# Side-chain choices in a minibinder against a DUF4365 protein

A phenylalanine near the target's C-terminal end stood out in the binding site, its ring contacted by both the first and third helices of a 64-residue minibinder. The target was a DUF4365 domain-containing protein from Bacillota, possibly just one domain of it. All structures and binding outcomes described here were computed predictions, not measurements.

Target sequence: MNAKDGRLPKQLGDFGESLVAFLLGNIKGHRVAIVDHEGADIIATDRLDSKLRYAISVKSRRFKKDDASIVFDLYNQNKLRTFAREFDMIPVVAFVLIDGECQCCDIYILKLDDFKQLADDSDFCGIGNRSEGLTILNTTTKNKNNIQNSEKIDYTRLEFSNLTTDFFGKKGTL

Starting binder sequence: SKRLQKAKKLLKNTIEKYIGEDDDFNVEVTDEMTEEEAFAALAELKKKYPMQFMLMLIQMLMAQ

Structure prediction before any mutation:
């Protein structure tokens, strides 16, 4: 780790916002804008139903294999709900879990109400309600299987293998 | 060459977006920079700021 690691959390947050906007806009075809407002980072309109408008809070974390949990605390939940209510939008959370060596990331997008519902379901492994807030636990095969296959969670995995080759071509190794 | 221009652009964009002013990494990207110099600077950038380097690579690939 370098001496300037204090900047990394904001840099990961800004990157995560860009990545979610790219996923929703360029890959999934929705109309999106980065708004960077208190409570919401992105707004989107569904590509098939313009009356479905989403206010999206993006939470990004770099993770190591056995320590991949993200908390969406009550303060951020309330700010997102307030923004969404004021603009007549559906509150949504996007979690961006970036591999510590940047080989891949997992992106989980779900409505805040569905997040709460899953967290309150004692039989659903991988999402919980803890003292510090609603938590996604991307640590075990069972947790991953549940959160990656739930009908309430839009899961996407992006692979970043061969980045230098993709960028520079055949002799892209540094 | 195309490799050299890509290396210079990656250096410049990473410095501008993620690094800024850094006494320990003060590379200037110039017209005179050789390919050897550019890739040596990229190797040092990757060593000192591995996450910022990779994030910038991903962002530039998404823009293509």
């Amino acid at each position: 780790m370098n001496a300037k690691d204090g900047r990394l959390p904001k840099q990961l947050g800004d990157f995560g916002e860009s990545l979610v906007a790219f996923l929703l806009g360029n890959i999934k075809g929705h109309r999106v804008a980065i708004v960077d407002h208190e409570g919401a980072d992105i707004i989107a309109t569904d590509r098939l139903d313009s009356k479905l408008r989403y206010a999206i809070s993006v939470k990004s974390r770099r993770f190591k294999k056995d320590d991949a949990s993200i908390v969406f605390d009550l303060y951020n939940q309330n700010k997102l709900r307030t923004f969404a209510r004021e603009f007549d939008m559906i509150p949504v959370v996007a979690f961006v879990l970036i591999d510590g060596e940047c080989q891949c990331c997992d992106i989980y997008i779900l409505k805040l109400d569905d997040f709460k519902q899953l967290a309150d379901d004692s039989d659903f492994c991988g999402i919980g309600n803890r003292s510090e807030g609603l938590t996604i636990l991307n640590t075990t095969t069972k947790n991953k299987n549940n959160i990656q296959n739930s009908e309430k969670i839009d899961y996407t995995r992006l692979e970043f293998s061969n980045l230098t080759t993709d960028f520079f071509g055949k002799k892209g190794t540094l | 060459s195309k490799r050299l221009q890509k290396a210079k652009k990656l250096l410049k964009n990473t410095i501008e977006k993620y690094i800024g002013e850094d006494d320990d990494f003060n590379v200037e990207v110039t017209d005179e920079m050789t390919e050897e110099e550019a890739f040596a600077a990229l190797a040092e950038l990757k060593k000192k700021y591995p996450m910022q380097f990779m994030l910038m690579l991903i962002q530039m690939l998404m823009a293509q």

Each candidate carried one or two substitutions in the binder and was compared with the best design so far.

## 1. Y49N

Binder Y49, in the loop before helix 3, rested against target N2 and K4. Replacing it with asparagine was likely a wash, and the starting design was kept.

N49 made no lasting contact. Binder D22 gained a salt bridge to target R7, and binder D23 to target K4 and R7, while the backbone of binder I19 lost its hydrogen bond to R7. These changes may have cancelled out.

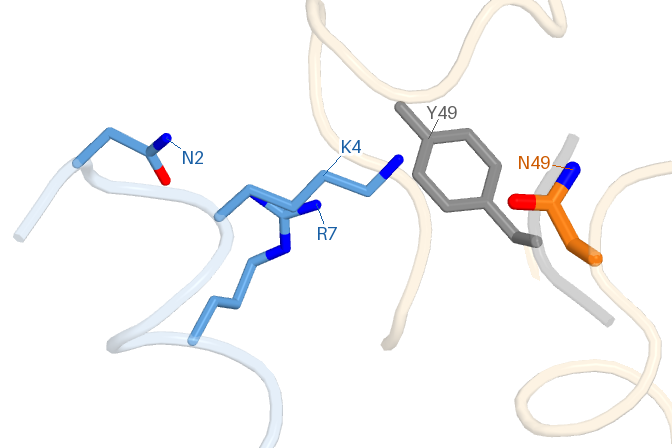
Y49N is shown with the old side chain in gray, the new one in orange, and target N2, K4 and R7 in blue. Only one of the repeated predictions is pictured each time, with dashes for its possible hydrogen bonds; the text follows the consensus of the predictions, so the two can differ.

## 2. K48N and Y49H

This candidate changed Y49 together with binder K48, whose backbone hydrogen-bonded to target N2 from the end of helix 2. In the model, the pair appeared to leave the binder no better or worse at binding, and neither was retained.

N48 had no stable partner, and H49 only grazed target N2. Target R7 again exchanged binder I19 for D23. The contacts with N2 therefore looked dispensable.

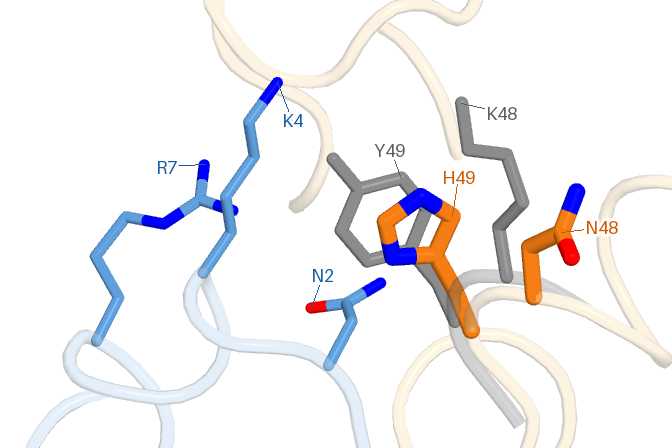
K48N and Y49H are shown with target N2, K4 and R7.

## 3. Y49F

Y49F removed only the hydroxyl from the ring that lay against target N2 and K4. It seemed to enhance predicted affinity, and this candidate became the best design so far.

F49 had no persistent target contact. The salt bridge from binder D23 to target R7 formed, but it had also formed in both neutral candidates, so the contacts did not explain the gain.

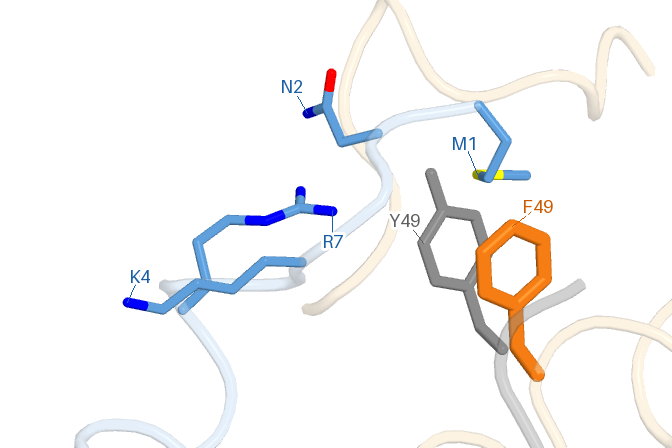
Y49F is shown with target M1, N2, K4 and R7.

## 4. K6E

Binder K6, in helix 1, lay against target F167 and F168 and hydrogen-bonded to the F167 backbone. Following K6E, the complex showed severely impaired binding in the prediction, so lysine stayed.

E6 still touched both rings but lacked the hydrogen bond. Lysine can donate to a backbone carbonyl whereas charged glutamate cannot, which may explain the loss, along with the reversal of charge.

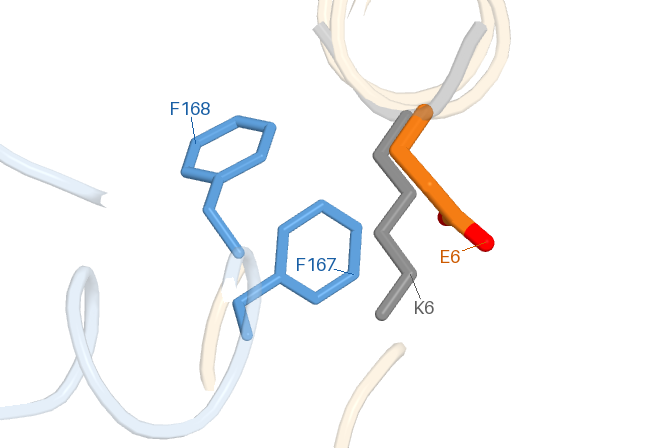
K6E is shown with target F167 and F168.

## 5. L61A

Binder L61, in helix 3, contacted target L163, D166 and F167. The L61A variant was expected to bind more weakly than the best design so far and was set aside.

Alanine reached only L163, and binder A7 and L10 lost contact with target F168 and F167, respectively. A methyl group was probably too small to cover this largely nonpolar surface.

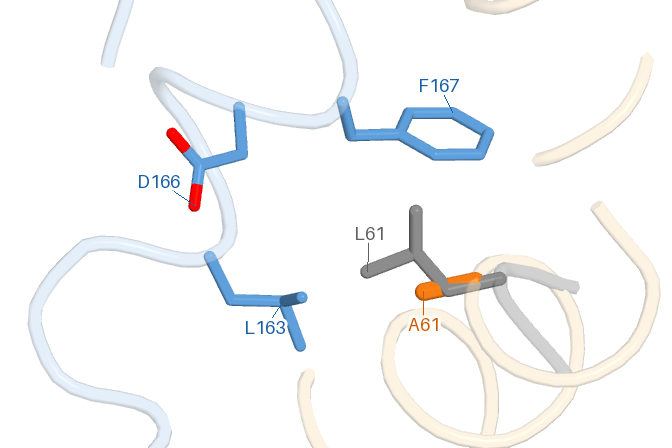
L61A is shown with target L163, D166 and F167.

## 6. I58W and Q64F

Binder I58, in helix 3, sat among target F15, F160 and L163, while the terminal Q64 only brushed target F167. Making both aromatic was likely a setback, and the pair was dropped.

W58 contacted target F15, L19, F22 and L163 and hydrogen-bonded to S18, while F64 found no regular partner. Binder L55 lost target L12, and binder Q59 lost target F15. The bulky indole may have disturbed neighboring packing, although neither substitution was tried alone.

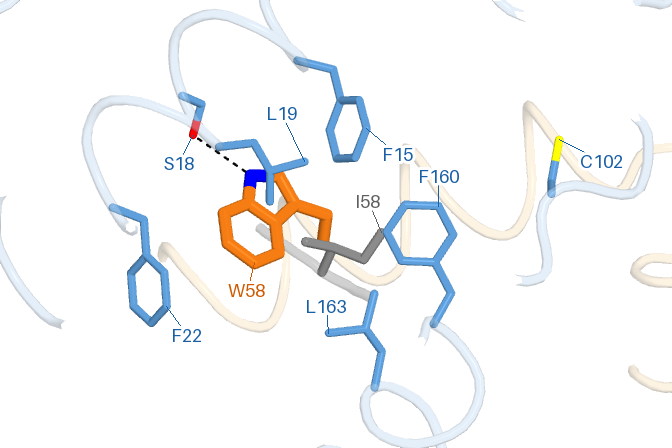
I58W is shown with target F15, S18, L19, F22, C102, F160 and L163.

## 7. L10R

Binder L10, in helix 1, leaned on target F167 and F168. In the model, L10R appeared to leave the binder far worse at binding, and leucine was kept.

R10 held neither ring, and binder K6 and A7 also lost packing there. New contacts elsewhere, including binder E35 with target K171, did not compensate. A charged group was probably a poor replacement for leucine beside these hydrophobic rings.

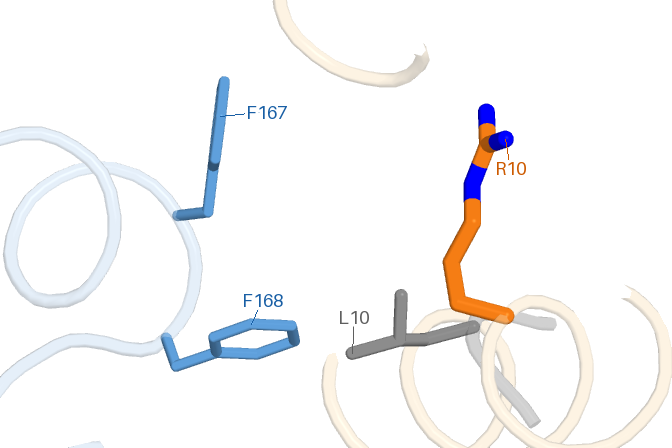
L10R is shown with target F167 and F168.

## 8. R3K and F53Y

In the best design so far, binder R3 in helix 1 hydrogen-bonded to target T173, and binder F53 in helix 3 touched target T164 and L174. R3K with F53Y seemed to diminish predicted affinity and was not carried forward.

K3 only skimmed target F168, Y53 made no lasting contact, and binder F39 and L42 both lost target L174. The added hydroxyl may have unsettled the packing around L174, but the shorter side chain at position 3 could also have been responsible.

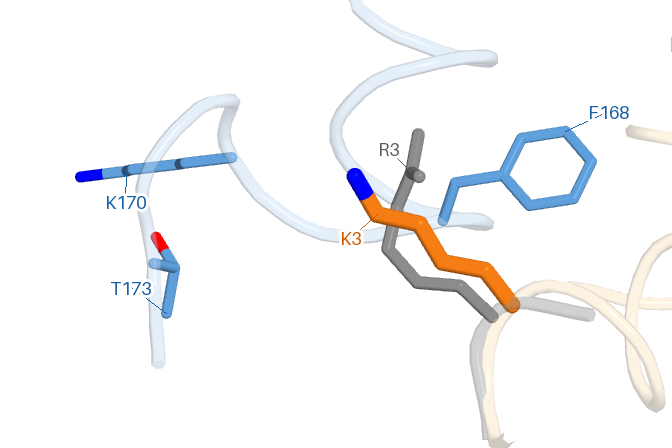
R3K is shown with target F168, K170 and T173.

## 9. L10W and L42F

Binder L10 touched target F167 and F168, while binder L42, in helix 2, touched target F168 and L174. Following L10W and L42F, the complex showed greatly impaired computed binding, and both leucines stayed.

The binder could not be placed reliably on the target, so no new contacts could be read. Two larger side chains may have overcrowded the space around F168, though their effects could not be separated.

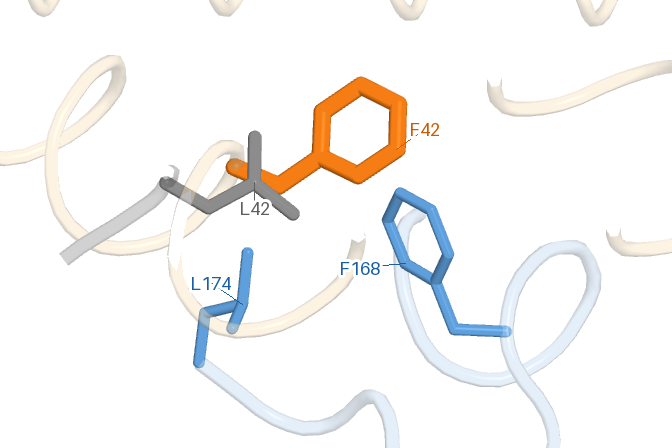
L42F is shown with target F168 and L174.

## 10. K6L and L57F

This candidate replaced binder K6, with its hydrogen bond to target F167, and binder L57, which met target L163, T164 and F167 from helix 3. The variant was expected to bind more weakly than the best design so far and was discarded.

L6 kept contact with target F167 and F168 but lost the hydrogen bond, as E6 had. F57 added target F160 to the old partners, while binder L10 lost target F167. The missing bond was again a plausible cause, although L57F may have contributed.

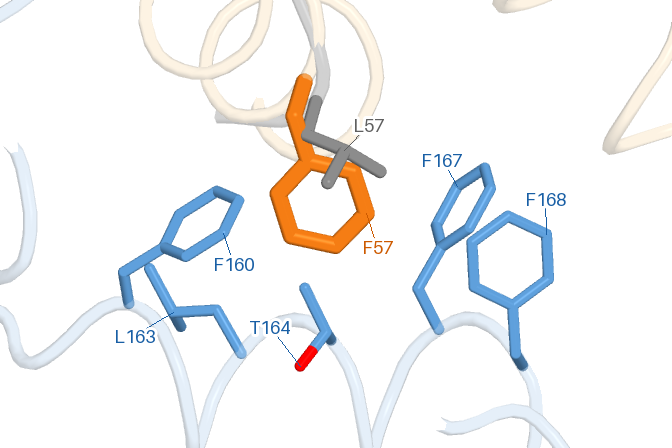
L57F is shown with target F160, L163, T164, F167 and F168.

## 11. M51L

Binder M51, near the start of helix 3, lay against target R62, G100 and C102. M51L was likely an improvement, and it joined Y49F in the best design so far.

L51 contacted target L8, I98 and C102, and binder K46, F53 and L57 all gained contact with target F160. Leucine's more hydrophobic partners suggested a better seating of the helix, even though the salt bridge from binder D23 to target R7 disappeared.

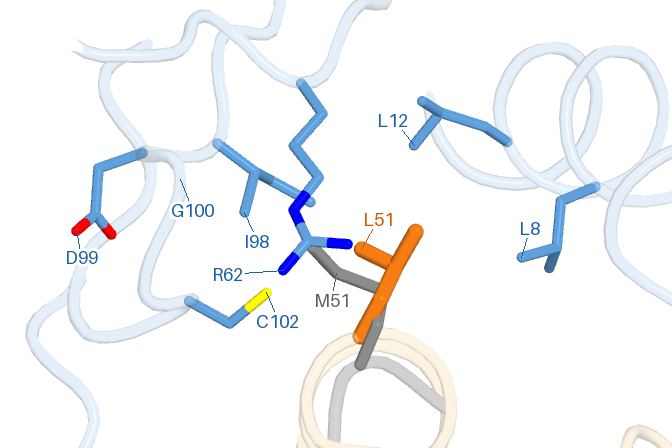
M51L is shown with target L8, L12, R62, I98, D99, G100 and C102.

## 12. F39K

Binder F39, in helix 2, covered target F168, T173 and L174. In the model, F39K appeared to leave the binder worse at binding, so phenylalanine was retained.

K39 scarcely reached L174, and binder K6 lost both its hydrogen bond to target F167 and its contact with F168. The ring probably helped hold the target's C-terminal segment where helix 1 could engage it.

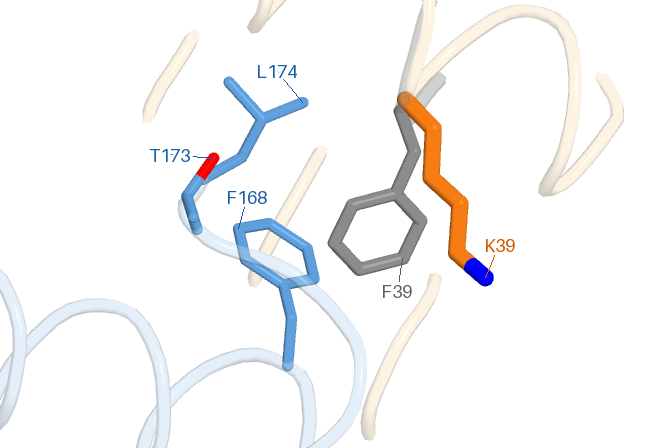
F39K is shown with target F168, T173 and L174.

## 13. L42M

Binder L42, against target F168 and L174, was next changed alone. L42M seemed to diminish predicted affinity sharply and was rejected.

M42 touched the same residues, and binder R3 even gained a hydrogen bond to the backbone of target F168, so the contacts did not account for the drop. A need for leucine's branched shape was one possibility, consistent with the candidate containing L42F.

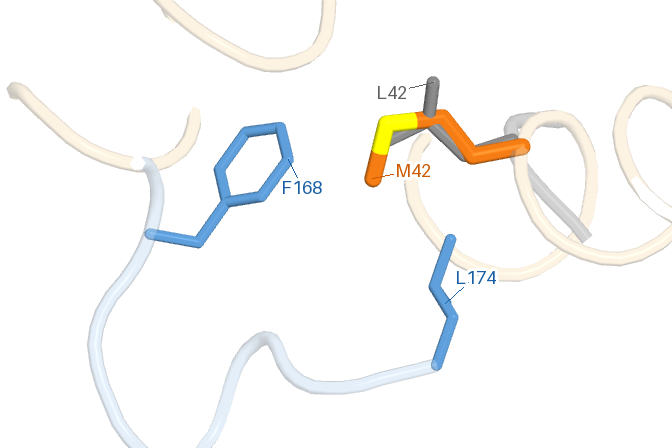
L42M is shown with target F168 and L174.

## 14. G20Q and M62G

Binder G20, in the loop after helix 1, had no stable target contact, while binder M62 in helix 3 touched target S18, L19 and F22. Following G20Q and M62G, the complex showed essentially unchanged binding in the prediction, and neither was adopted.

The binder shifted on the target. Q20 met target R7, which also gained bonds to binder Y18 and D23, whereas G62 only grazed target F22 and N26. Gains around R7 may have offset the lost methionine packing.

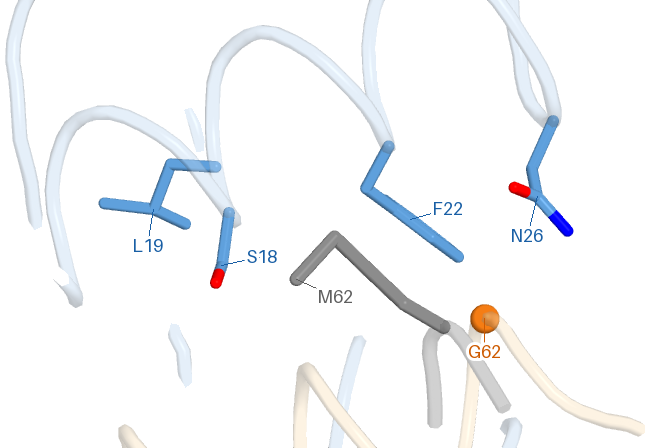
M62G is shown with target S18, L19, F22 and N26.

## 15. G20P and M56A

Neither binder G20 nor binder M56, in helix 3, consistently touched the target. The variant with G20P and M56A was expected to bind more tightly, and it became the best design so far.

P20 only brushed target R7, and A56 remained out of contact. Binder L51 gained target Q11 and L12 while losing I98, and binder Y18 replaced K17 as a backbone partner of target Q11. Proline may have stiffened the loop, or alanine may have adjusted the helix packing, but neither could be credited alone.

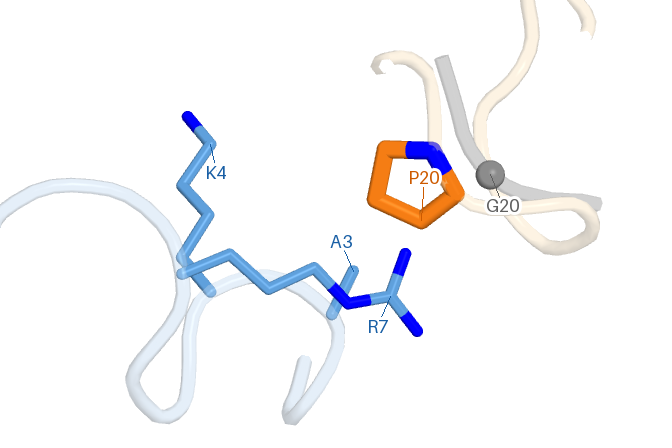
G20P is shown with target A3, K4 and R7.

## 16. P50N

Binder P50 began helix 3 and rested on target C102. P50N was likely a major setback, so proline stayed.

No reliable arrangement of the complex emerged. Proline restricts the backbone and often suits the start of a helix, so its removal may have cost local structure as well as the contact.

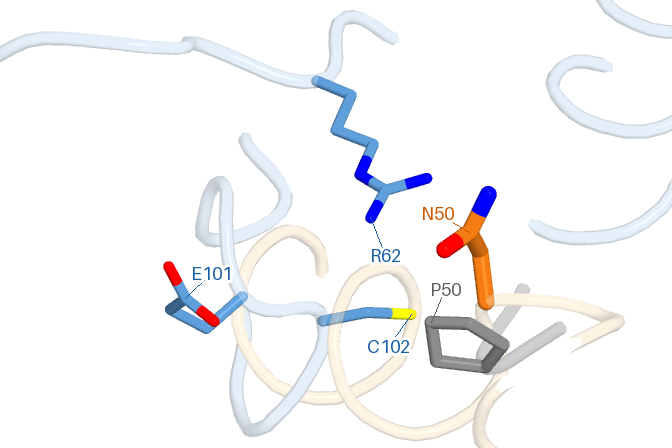
P50N, laid onto the earlier design's pose, is shown with target R62, E101 and C102.

## The final design

The best design overall was candidate 15, carrying G20P, Y49F, M51L and M56A. It was predicted to bind far better than the starting design, with a confidently modelled interface.

Final binder sequence: SKRLQKAKKLLKNTIEKYIPEDDDFNVEVTDEMTEEEAFAALAELKKKFPLQFMLALIQMLMAQ

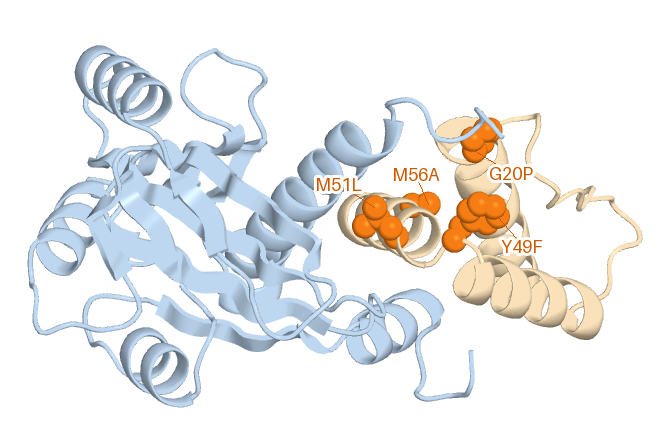
The final complex is shown with the target in pale blue, the binder in pale orange, and side chains that differ from the start as orange spheres.

## What this target wanted from a binder

The predictions favored closely fitted hydrophobic side chains around target F167, F168 and L174: leucine at binder positions 10 and 42, and phenylalanine at 39 and possibly 53. They also favored lysine at 6, which combined packing with a hydrogen bond to the target backbone.

Helix 3 carried most of the remaining interface. Proline at 50 and leucine at 51 suited the region around target C102, while binder M54, L55, L57, I58 and L61 covered a surface including target F15, F22 and L163. Binder Q52 and the Y18 backbone supplied hydrogen bonds to target Q11. With little direct contact, phenylalanine at 49 and the pairing of proline at 20 with alanine at 56 were also preferred.

The predictions disfavored charge at binder positions 10 and 39, glutamate at 6, alanine at 61, asparagine at 50, and even the conservative methionine at 42. Every candidate that put a larger aromatic side chain into the hydrophobic interface also fared worse, although each carried a second substitution.